# Mutating an antibody Fv against a bacterial monooxygenase

A glycine partway along a helix was the most distinctive residue of this site, leaving a gap among bulkier neighbors. The helix lay beside a short turn and a strand, on an antibiotic biosynthesis monooxygenase from Ignavibacteria (possibly just one domain of it). Nothing here was measured: every structure and every effect on binding was predicted.

Target sequence: MNILRITALANPEKELELKQALKSALDKTSRFEGVKNCCCKSIFEENIFHVEQEWESSSSLQSYLNSKEFQFLIGAITVLGELIEQKIINATSVEEIQ

Starting Fv: VH: EVQLQESGPGLVKPSETLSLTCTVSGFSISNYIISWVRQPPGKGLEWLGVMSGFGFIDYNSVFKSRLTISKDNSKNQVSLKLSSVTAADTAVYYCARVNTQIRTPEYWGQGTLVTVSS VL: DIVLTQSPDSLAVSLGERATINCRASESLYRYGRLLLHWFQQKPGQPPKLLIYRASNRASGIPDRFSGSGSRTDFTLTISSLQAEDVAVYYCHQTLRSPRTFGGGTKVEIK

Structure prediction before any mutation:
């Protein structure tokens, strides 16, 4: 399982605009071939956004990273805020705790 | 090779609109962030704003009421317009490509002098 | 707005001697493990050139004699052994908060 995780911090007075741009970016990503799940949430701070995307394969994620959809996402974050973290997590197994 | 080149009229009358174009080569503006920075003669650097290839913009609030940044992806150009100019707007105007990983301009154009004079 | 105050305004240093330039920010430039302060060199008639990013990282192609340090509000650019080609104006630049401001500059000359 390949997970792209991004943490973004909105510039002052840009929180709503960044939120709207991230919603649009999620919509664009949700149509991309090979994505399993996309979410964006802000749990404790209205100016901090966590984007998480699950990808079927490394090749589909790599295609996305070279896409205009990804450039839209990064453009929004770096103009309206700051990219704090971006990383790819390669999980070999996932187990539900029951 | 990454290159940026500013162009414009050189001389603008007070109260009119200053209009500049940044033409780039070696990369597509659709994939990068462009910053505008100016420098009055003998003075320091002033940040004007940034634009992404998809039209997200952040203006310096001091200039926001007079400043418009726009783009034309097909021509690989970013434009700057500053309305209601005065002599204080006389400066060398630079465009620069921002490195998004480090959040700072990395490649700069040569700059173009704009003089506001009657 | 974040004000960046550079000192001194000008500095005359003998060839091979150390030059030290200070930049003080009106608020902390520390955010999530990063110091969002950068240094630029501008030679006469040329555009600015990136020297140091994130307080202490040399940009590609920048000689080892250039180093940066600092914390939260107080930052220093050091040229350990001044060369003739280092005659320029040096600017600090912050990218934490809009507007992304520059310092007033420090002119470095040969004594």
């Amino acid at each position: 399982m390949n997970i792209l995780r991004i943490t973004a911090l909105a510039n002052p007075e840009k929180e709503l605009e960044l939120k709207q741009a991230l919603k649009s970016a999620l919509d664009k990503t949700s149509r991309f071939e090979g994505v399993k799940n996309c979410c964006c949430k802000s749990i404790f701070e209205e100016n901090i956004f966590h984007v998480e995307q699950e990808w079927e394969s490394s090749s589909s994620l790599q295609s996305y990273l070279n896409s205009k959809e990804f450039q839209f996402l990064i453009g929004a974050i770096t103009v309206l805020g700051e990219l704090i973290e971006q990383k790819i997590i390669n999980a070999t197994s996932v187990e539900e705790i029951q | 090779e990454v290159q940026l080149q500013e162009s414009g009229p050189g001389l603008v009358k007070p109260s009119e609109t200053l209009s500049l174009t940044c033409t780039v080569s070696g990369f597509s503006i659709s994939n990068y962030i462009i910053s505008w920075v100016r420098q009055p003669p003998g003075k320091g650097l002033e940040w004007l704003g940034v634009m992404s290839g998809f039209g997200f913009i952040d203006y310096n609030s001091v200039f926001k009421s007079r400043l418009t940044i726009s783009k034309d992806n097909s021509k690989n150009q970013v434009s700057l317009k500053l309305s209601s100019v005065t002599a204080a707007d006389t400066a060398v105007y630079y465009c620069a490509r921002v490195n998004t990983q480090i959040r700072t301009p990395e490649y700069w154009g040569q700059g173009t002098l704009v003089t506001v004079s009657s | 707005d974040i004000v960046l105050t550079q000192s001194p305004d000008s500095l005359a240093v003998s060839l091979g001697e150390r030059a030290t330039i200070n930049c003080r920010a009106s608020e902390s430039l520390y955010r999530y493990g990063r110091l969002l302060l950068h240094w630029f060199q501008q030679k006469p008639g040329q555009p600015p050139k990136l020297l140091i990013y994130r307080a202490s990282n040399r940009a590609s192609g920048i000689p080892d004699r250039f180093s940066g340090s600092g914390s939260r509000t107080d930052f220093t650019l050091t040229i350990s052994s001044l060369q003739a080609e280092d005659v320029a104006v040096y600017y600090c630049h912050q990218t934490l908060r809009s507007p992304r401001t520059f310092g007033g500059g420090t002119k470095v000359e040969i004594k």

Numbering runs sequentially along each chain, with no antibody scheme. Binder residues are marked VH or VL, and the baseline means the best design at that point.

At the start, VH CDR-H2 covered the target helix around that glycine, G75. CDR-H3 reached target T78, G81 and E82, while VL CDR-L1 lay across target L9 and I84.

## 1. VH F56I and VL Y32M

For the VH F56I, VL Y32M variant, the predicted affinity held steady, and the baseline stayed. In CDR-H2, VH F56 had rested on target A21, F72, A76, V79 and L80; isoleucine reached all but A21. In CDR-L1, VL M32 kept target L9 and traded I84 for I48. Both patches were greasy, which may explain why nonpolar substitutes were tolerated.

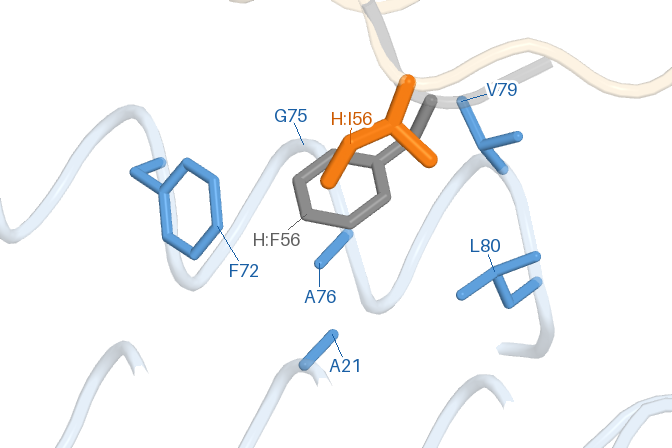
VH F56I near target A21, F72, A76, V79 and L80, with the old side chain gray, the new one orange and target residues blue. Here and below, any dashes link polar atoms that lie close in one sampled model; the description keeps to bonds found in a majority of the models.

## 2. VH D58F and VL Y32V

The sequence containing VH D58F and VL Y32V was predicted to bind more loosely and was dropped. VH D58 in CDR-H2 had only grazed target N11, K14 and V79, while VL Y32 had covered L9 and I84. The mutant could not be placed reliably. A ring may have suited the partly polar edge poorly, or valine may have been too short.

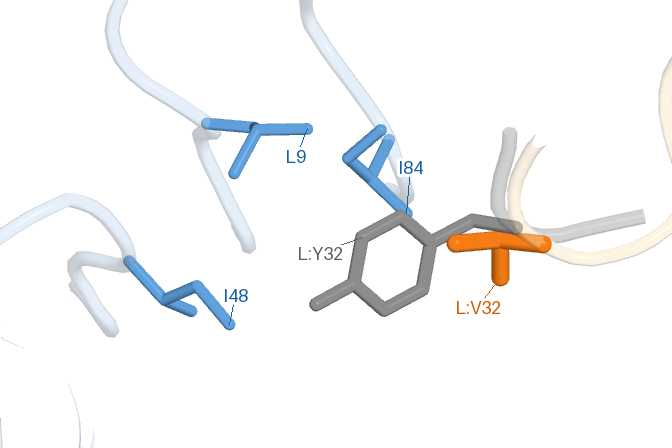
VL Y32V beside target L9, I48 and I84, with the mutant laid onto the earlier design's pose.

## 3. VH R103E and VL R97E

Carrying VH R103E and VL R97E, the Fv was predicted to be a weaker binder than the baseline and was discarded. VH R103 in CDR-H3 had hydrogen-bonded to the target G81 backbone and leaned on E82; VL R97 in CDR-L3 had touched target P12. No trustworthy pose emerged. Repulsion was a plausible cause, since the reversals would put acids near target E82 and E13.

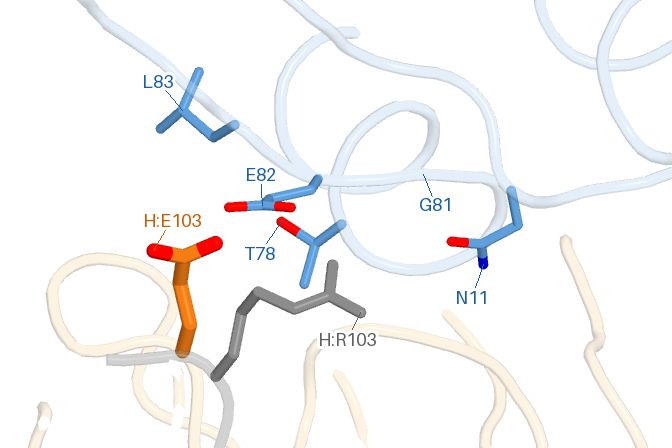
VH R103E with target T78, G81 and E82.

## 4. VH N31D and VL unchanged, plus VH Q101E

With VH N31D and VH Q101E, the computed affinity was about the same, so neither was kept. VH position 31 in CDR-H1 brushed target Q71 before and after. VH Q101 in CDR-H3 had skimmed target Q86, and glutamate found no stable partner. VH T100 also left target T78. These acids probably sat too far out to matter much.

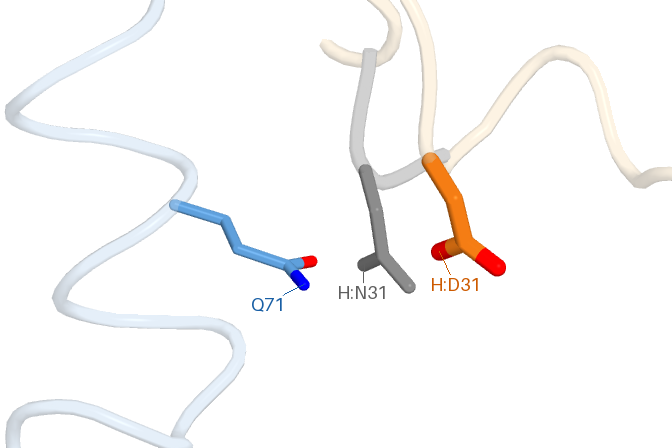
VH N31D next to target Q71.

## 5. VH R103A and VL R34L

The sequence containing VH R103A and VL R34L was predicted to bind more tightly and became the baseline. VH A103 still touched target E82 but lost the hydrogen bond to G81. In CDR-L1, VL R34 had formed a salt bridge with target E82 and hydrogen bonds to the L83 and I84 backbone; leucine kept only the packing against I84.

Elsewhere, VH D58 reached target K14, VH T100 reached I74 and VL R31 bonded to the E46 backbone, while VH contacts with V79 and L80 thinned. Burying arginines costs solvation and flexibility, so their polar bonds may not have paid their way. Neither mutation was tested alone.

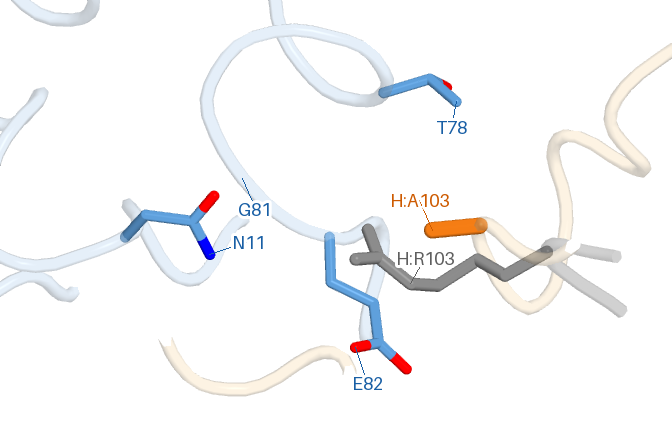
VH R103A with target T78, G81 and E82.

## 6. VL L36P and VL L96I

Carrying VL L36P and VL L96I, the Fv was expected to bind more weakly than the baseline, which stood. VL L36 in CDR-L1 had pressed against target E82, whereas proline hardly reached it. VL I96 in CDR-L3 lacked the backbone hydrogen bond that leucine had made to target N11, and several other contacts went too. Proline and beta-branched residues restrict the backbone, so either could have shifted its loop.

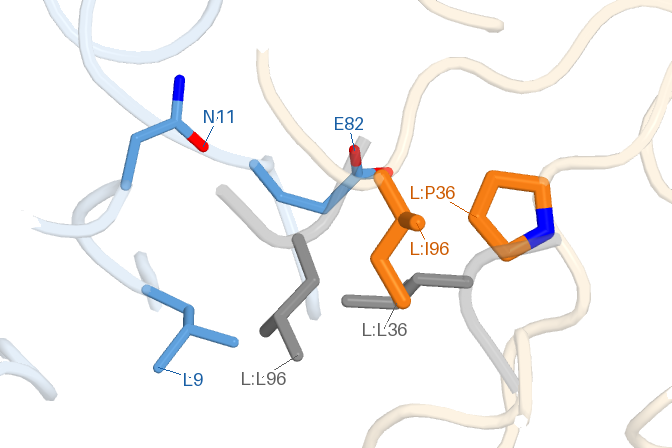
VL L36P and L96I near target L9, N11 and E82.

## 7. VH S52G and VL Y32L

For the VH S52G, VL Y32L variant, the predicted affinity declined, and it was set aside. VH S52 in CDR-H2 had sat against target G75; glycine lost that fit and merely grazed V79. VL Y32 had by now spanned target T7, E45, I48 and I84, while leucine retained just the isoleucines. New contacts formed along the helix, but a glycine facing a glycine may have left a void.

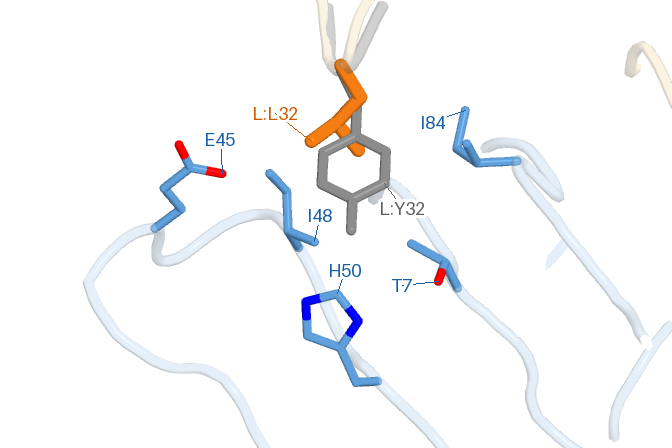
VL Y32L with target T7, E45, I48 and I84.

## 8. VL Y32L and VL L34K

The sequence containing VL Y32L and VL L34K bound more loosely in the model and was not kept. VL L32 again covered target I48 and I84. VL K34 touched I84 as leucine had, but brought a charge to that nonpolar spot without gaining a salt bridge, a possible cost. Backbone hydrogen bonds from VL T95 and L96 to target N11 also disappeared.

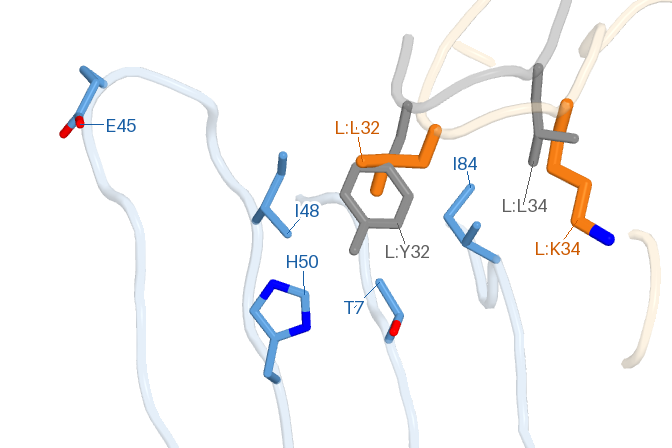
VL Y32L and L34K around target I48 and I84.

## 9. VH S52L and VL R97N

Carrying VH S52L and VL R97N, the Fv was predicted to be a far weaker binder than the baseline and was rejected. VH S52 had fitted against target G75, and VL R97 had touched P12 and formed a salt bridge with E13. The mutant's placement was too uncertain to read contacts from. Leucine may have collided with the helix, and asparagine could not supply arginine's charge.

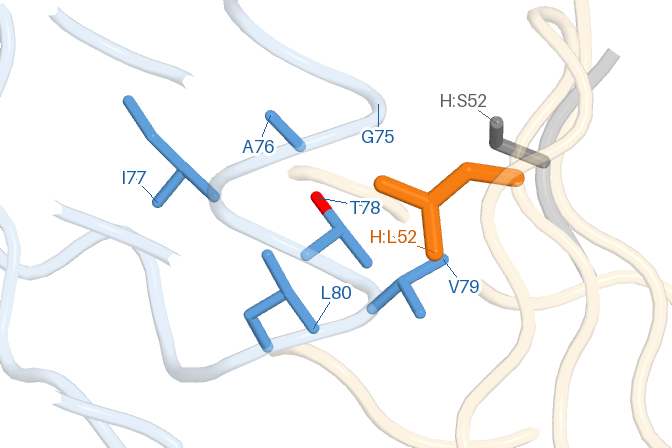
VH S52L by target G75, A76, T78 and V79, with the mutant laid onto the earlier design's pose.

## 10. VH V98G and VH A103N

For the VH V98G, VH A103N variant, the computed affinity held steady, leaving the baseline in place. Alanine at VH 103 had only touched target E82. Asparagine nestled against T78 and E82 and hydrogen-bonded to E82 and to the T78 and G81 backbone. Meanwhile, VH G98 lost valine's faint contact with target T78, VH D58 left K14 and VL L34 left I84. The gains and losses may have cancelled.

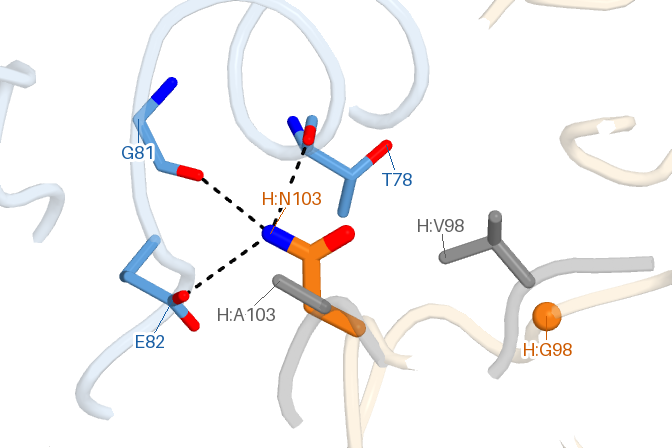
VH V98G and A103N near target T78, G81 and E82.

## 11. VH A103N and VL L36I

The sequence containing VH A103N and VL L36I was predicted to bind more tightly and took over as the baseline. VH N103 made the same bonds to target T78, G81 and E82; a short amide suits the exposed backbone at a helix end. VL I36 touched target E82 as leucine had, though the CDR-L3 backbone bonds to N11 were lost. Compared with mutant 10, retaining VH V98, adding VL I36 or both could have made the difference.

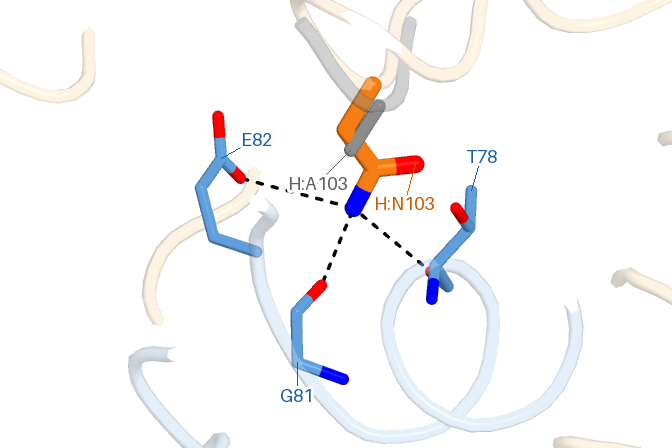
VH A103N with target T78, G81 and E82.

## 12. VH I102F and VH N103Q

Carrying VH I102F and VH N103Q, the Fv was expected to bind far more weakly than the baseline and was dropped. VH 102 in CDR-H3 only skimmed target E82 either way. Glutamine bonded to target T78 and the L83 backbone, giving up asparagine's bonds to G81 and E82. VH T100 lost target T78, and CDR-L3 loosened its hold on E13. The longer amide, the ring or both may have displaced the loops.

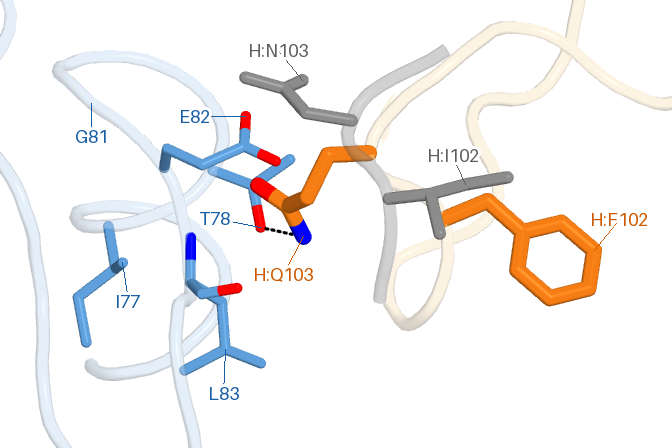
VH I102F and N103Q beside target T78, G81, E82 and L83.

## 13. VH F56Y and VH I102T

For the VH F56Y, VH I102T variant, the predicted affinity was essentially unchanged, and so was the baseline. Tyrosine covered the same target A21, F72, A76, V79 and L80 patch, with no new bond from its hydroxyl. VH T102 stayed marginal to target E82, and VH N31 settled against Q71. The pair apparently preserved what mattered.

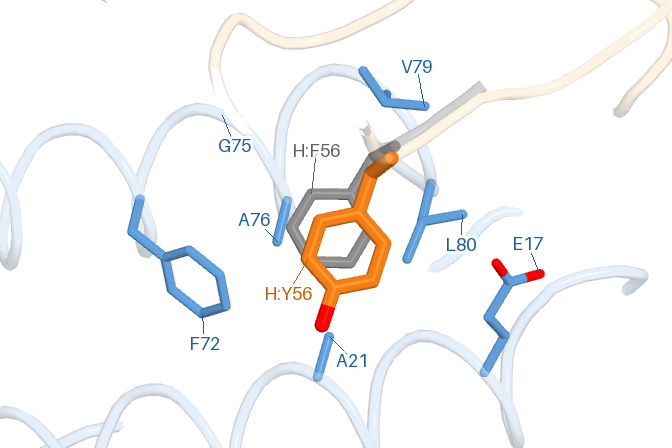
VH F56Y over target A21, F72, A76, V79 and L80.

## 14. VH S52H and VH N103S

The sequence containing VH S52H and VH N103S was predicted to bind much more loosely and was discarded. Histidine touched target Q71 as well as G75, while serine at VH 103 kept the E82 contact but none of asparagine's hydrogen bonds. VL S98 lost its backbone bond to target E13. Crowding at G75 and the missing bonds could each have contributed, despite added contacts along the helix.

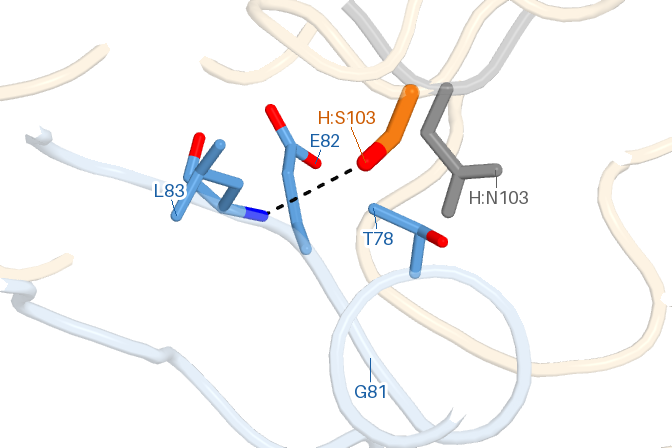
VH N103S near target T78, G81 and E82.

## 15. VH I33L and VL L34D

Carrying VH I33L and VL L34D, the Fv was a weaker binder than the baseline by prediction, and it was not kept. In CDR-H1, VH I33 had touched target G75 and T78; leucine shifted to T78 and V79. VL D34 all but lost target I84, and VL S98 again lost its bond to E13. A short acid was probably a poor partner for an isoleucine close to target E82.

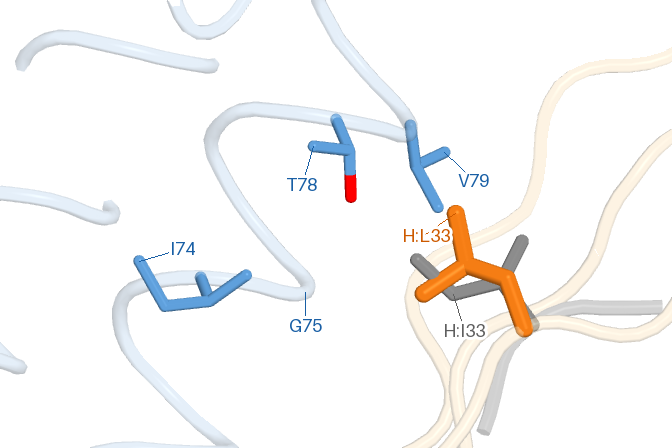
VH I33L with target G75, T78 and V79.

## 16. VH I33V and VL Y32L

For the VH I33V, VL Y32L variant, the predicted affinity improved, making it the baseline. Valine moved from target G75 and T78 to T78 and V79, and VL L32 kept I48 and I84 while releasing T7. Since VL Y32L had also appeared in mutants 7 and 8, its partners there may have caused those declines, though the baseline had changed since. The contacts alone did not explain this gain.

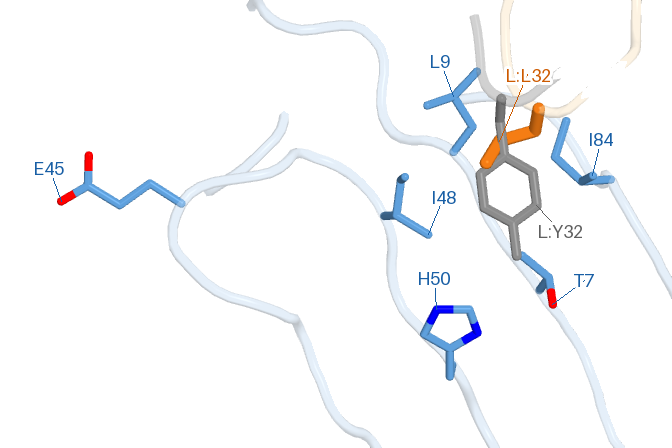
VL Y32L with target T7, I48 and I84.

## The best design

Mutant 16 was the best overall, predicted to bind far better than the start, with a confidently modelled interface. It carried VH I33V and R103N, plus VL Y32L, R34L and L36I.

Final Fv: VH: EVQLQESGPGLVKPSETLSLTCTVSGFSISNYVISWVRQPPGKGLEWLGVMSGFGFIDYNSVFKSRLTISKDNSKNQVSLKLSSVTAADTAVYYCARVNTQINTPEYWGQGTLVTVSS VL: DIVLTQSPDSLAVSLGERATINCRASESLYRLGLLILHWFQQKPGQPPKLLIYRASNRASGIPDRFSGSGSRTDFTLTISSLQAEDVAVYYCHQTLRSPRTFGGGTKVEIK

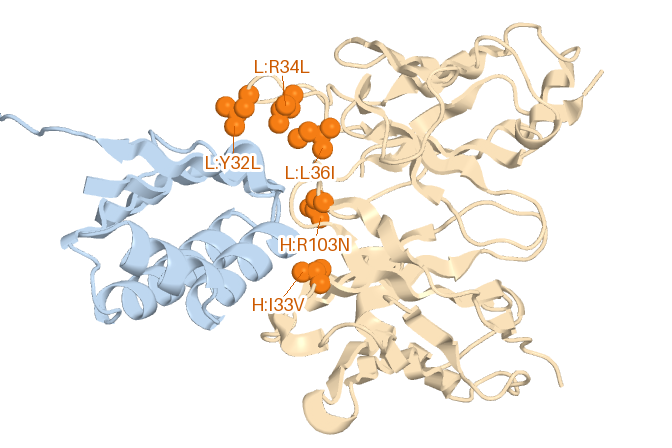
The final complex, with the target pale blue, the binder pale orange and side chains that differ from the start as orange spheres.

## What the target wanted

All mutations came in pairs, so these preferences were inferences. Along the target helix, the predictions favored aromatics at VH 54 and 56 around F72, although isoleucine was tolerated at 56. They favored serine at VH 52 opposite G75, and valine at VH 33 against T78 and V79. At the helix end, they favored asparagine at VH 103, bonding to T78, G81 and E82.

On the target strands, they favored aliphatic residues: leucine at VL 32 and 34 over I48 and I84, and isoleucine at VL 36 beside E82. The final salt bridges paired VH D58 with target K14, VL R54 with E82 and VL R97 with E13.

The predictions disfavored mutants with glycine or bulk at VH 52, a charge at VL 34, proline at VL 36, or glutamate, glutamine or serine at VH 103. The same went for those that replaced VH D58 or VL R97.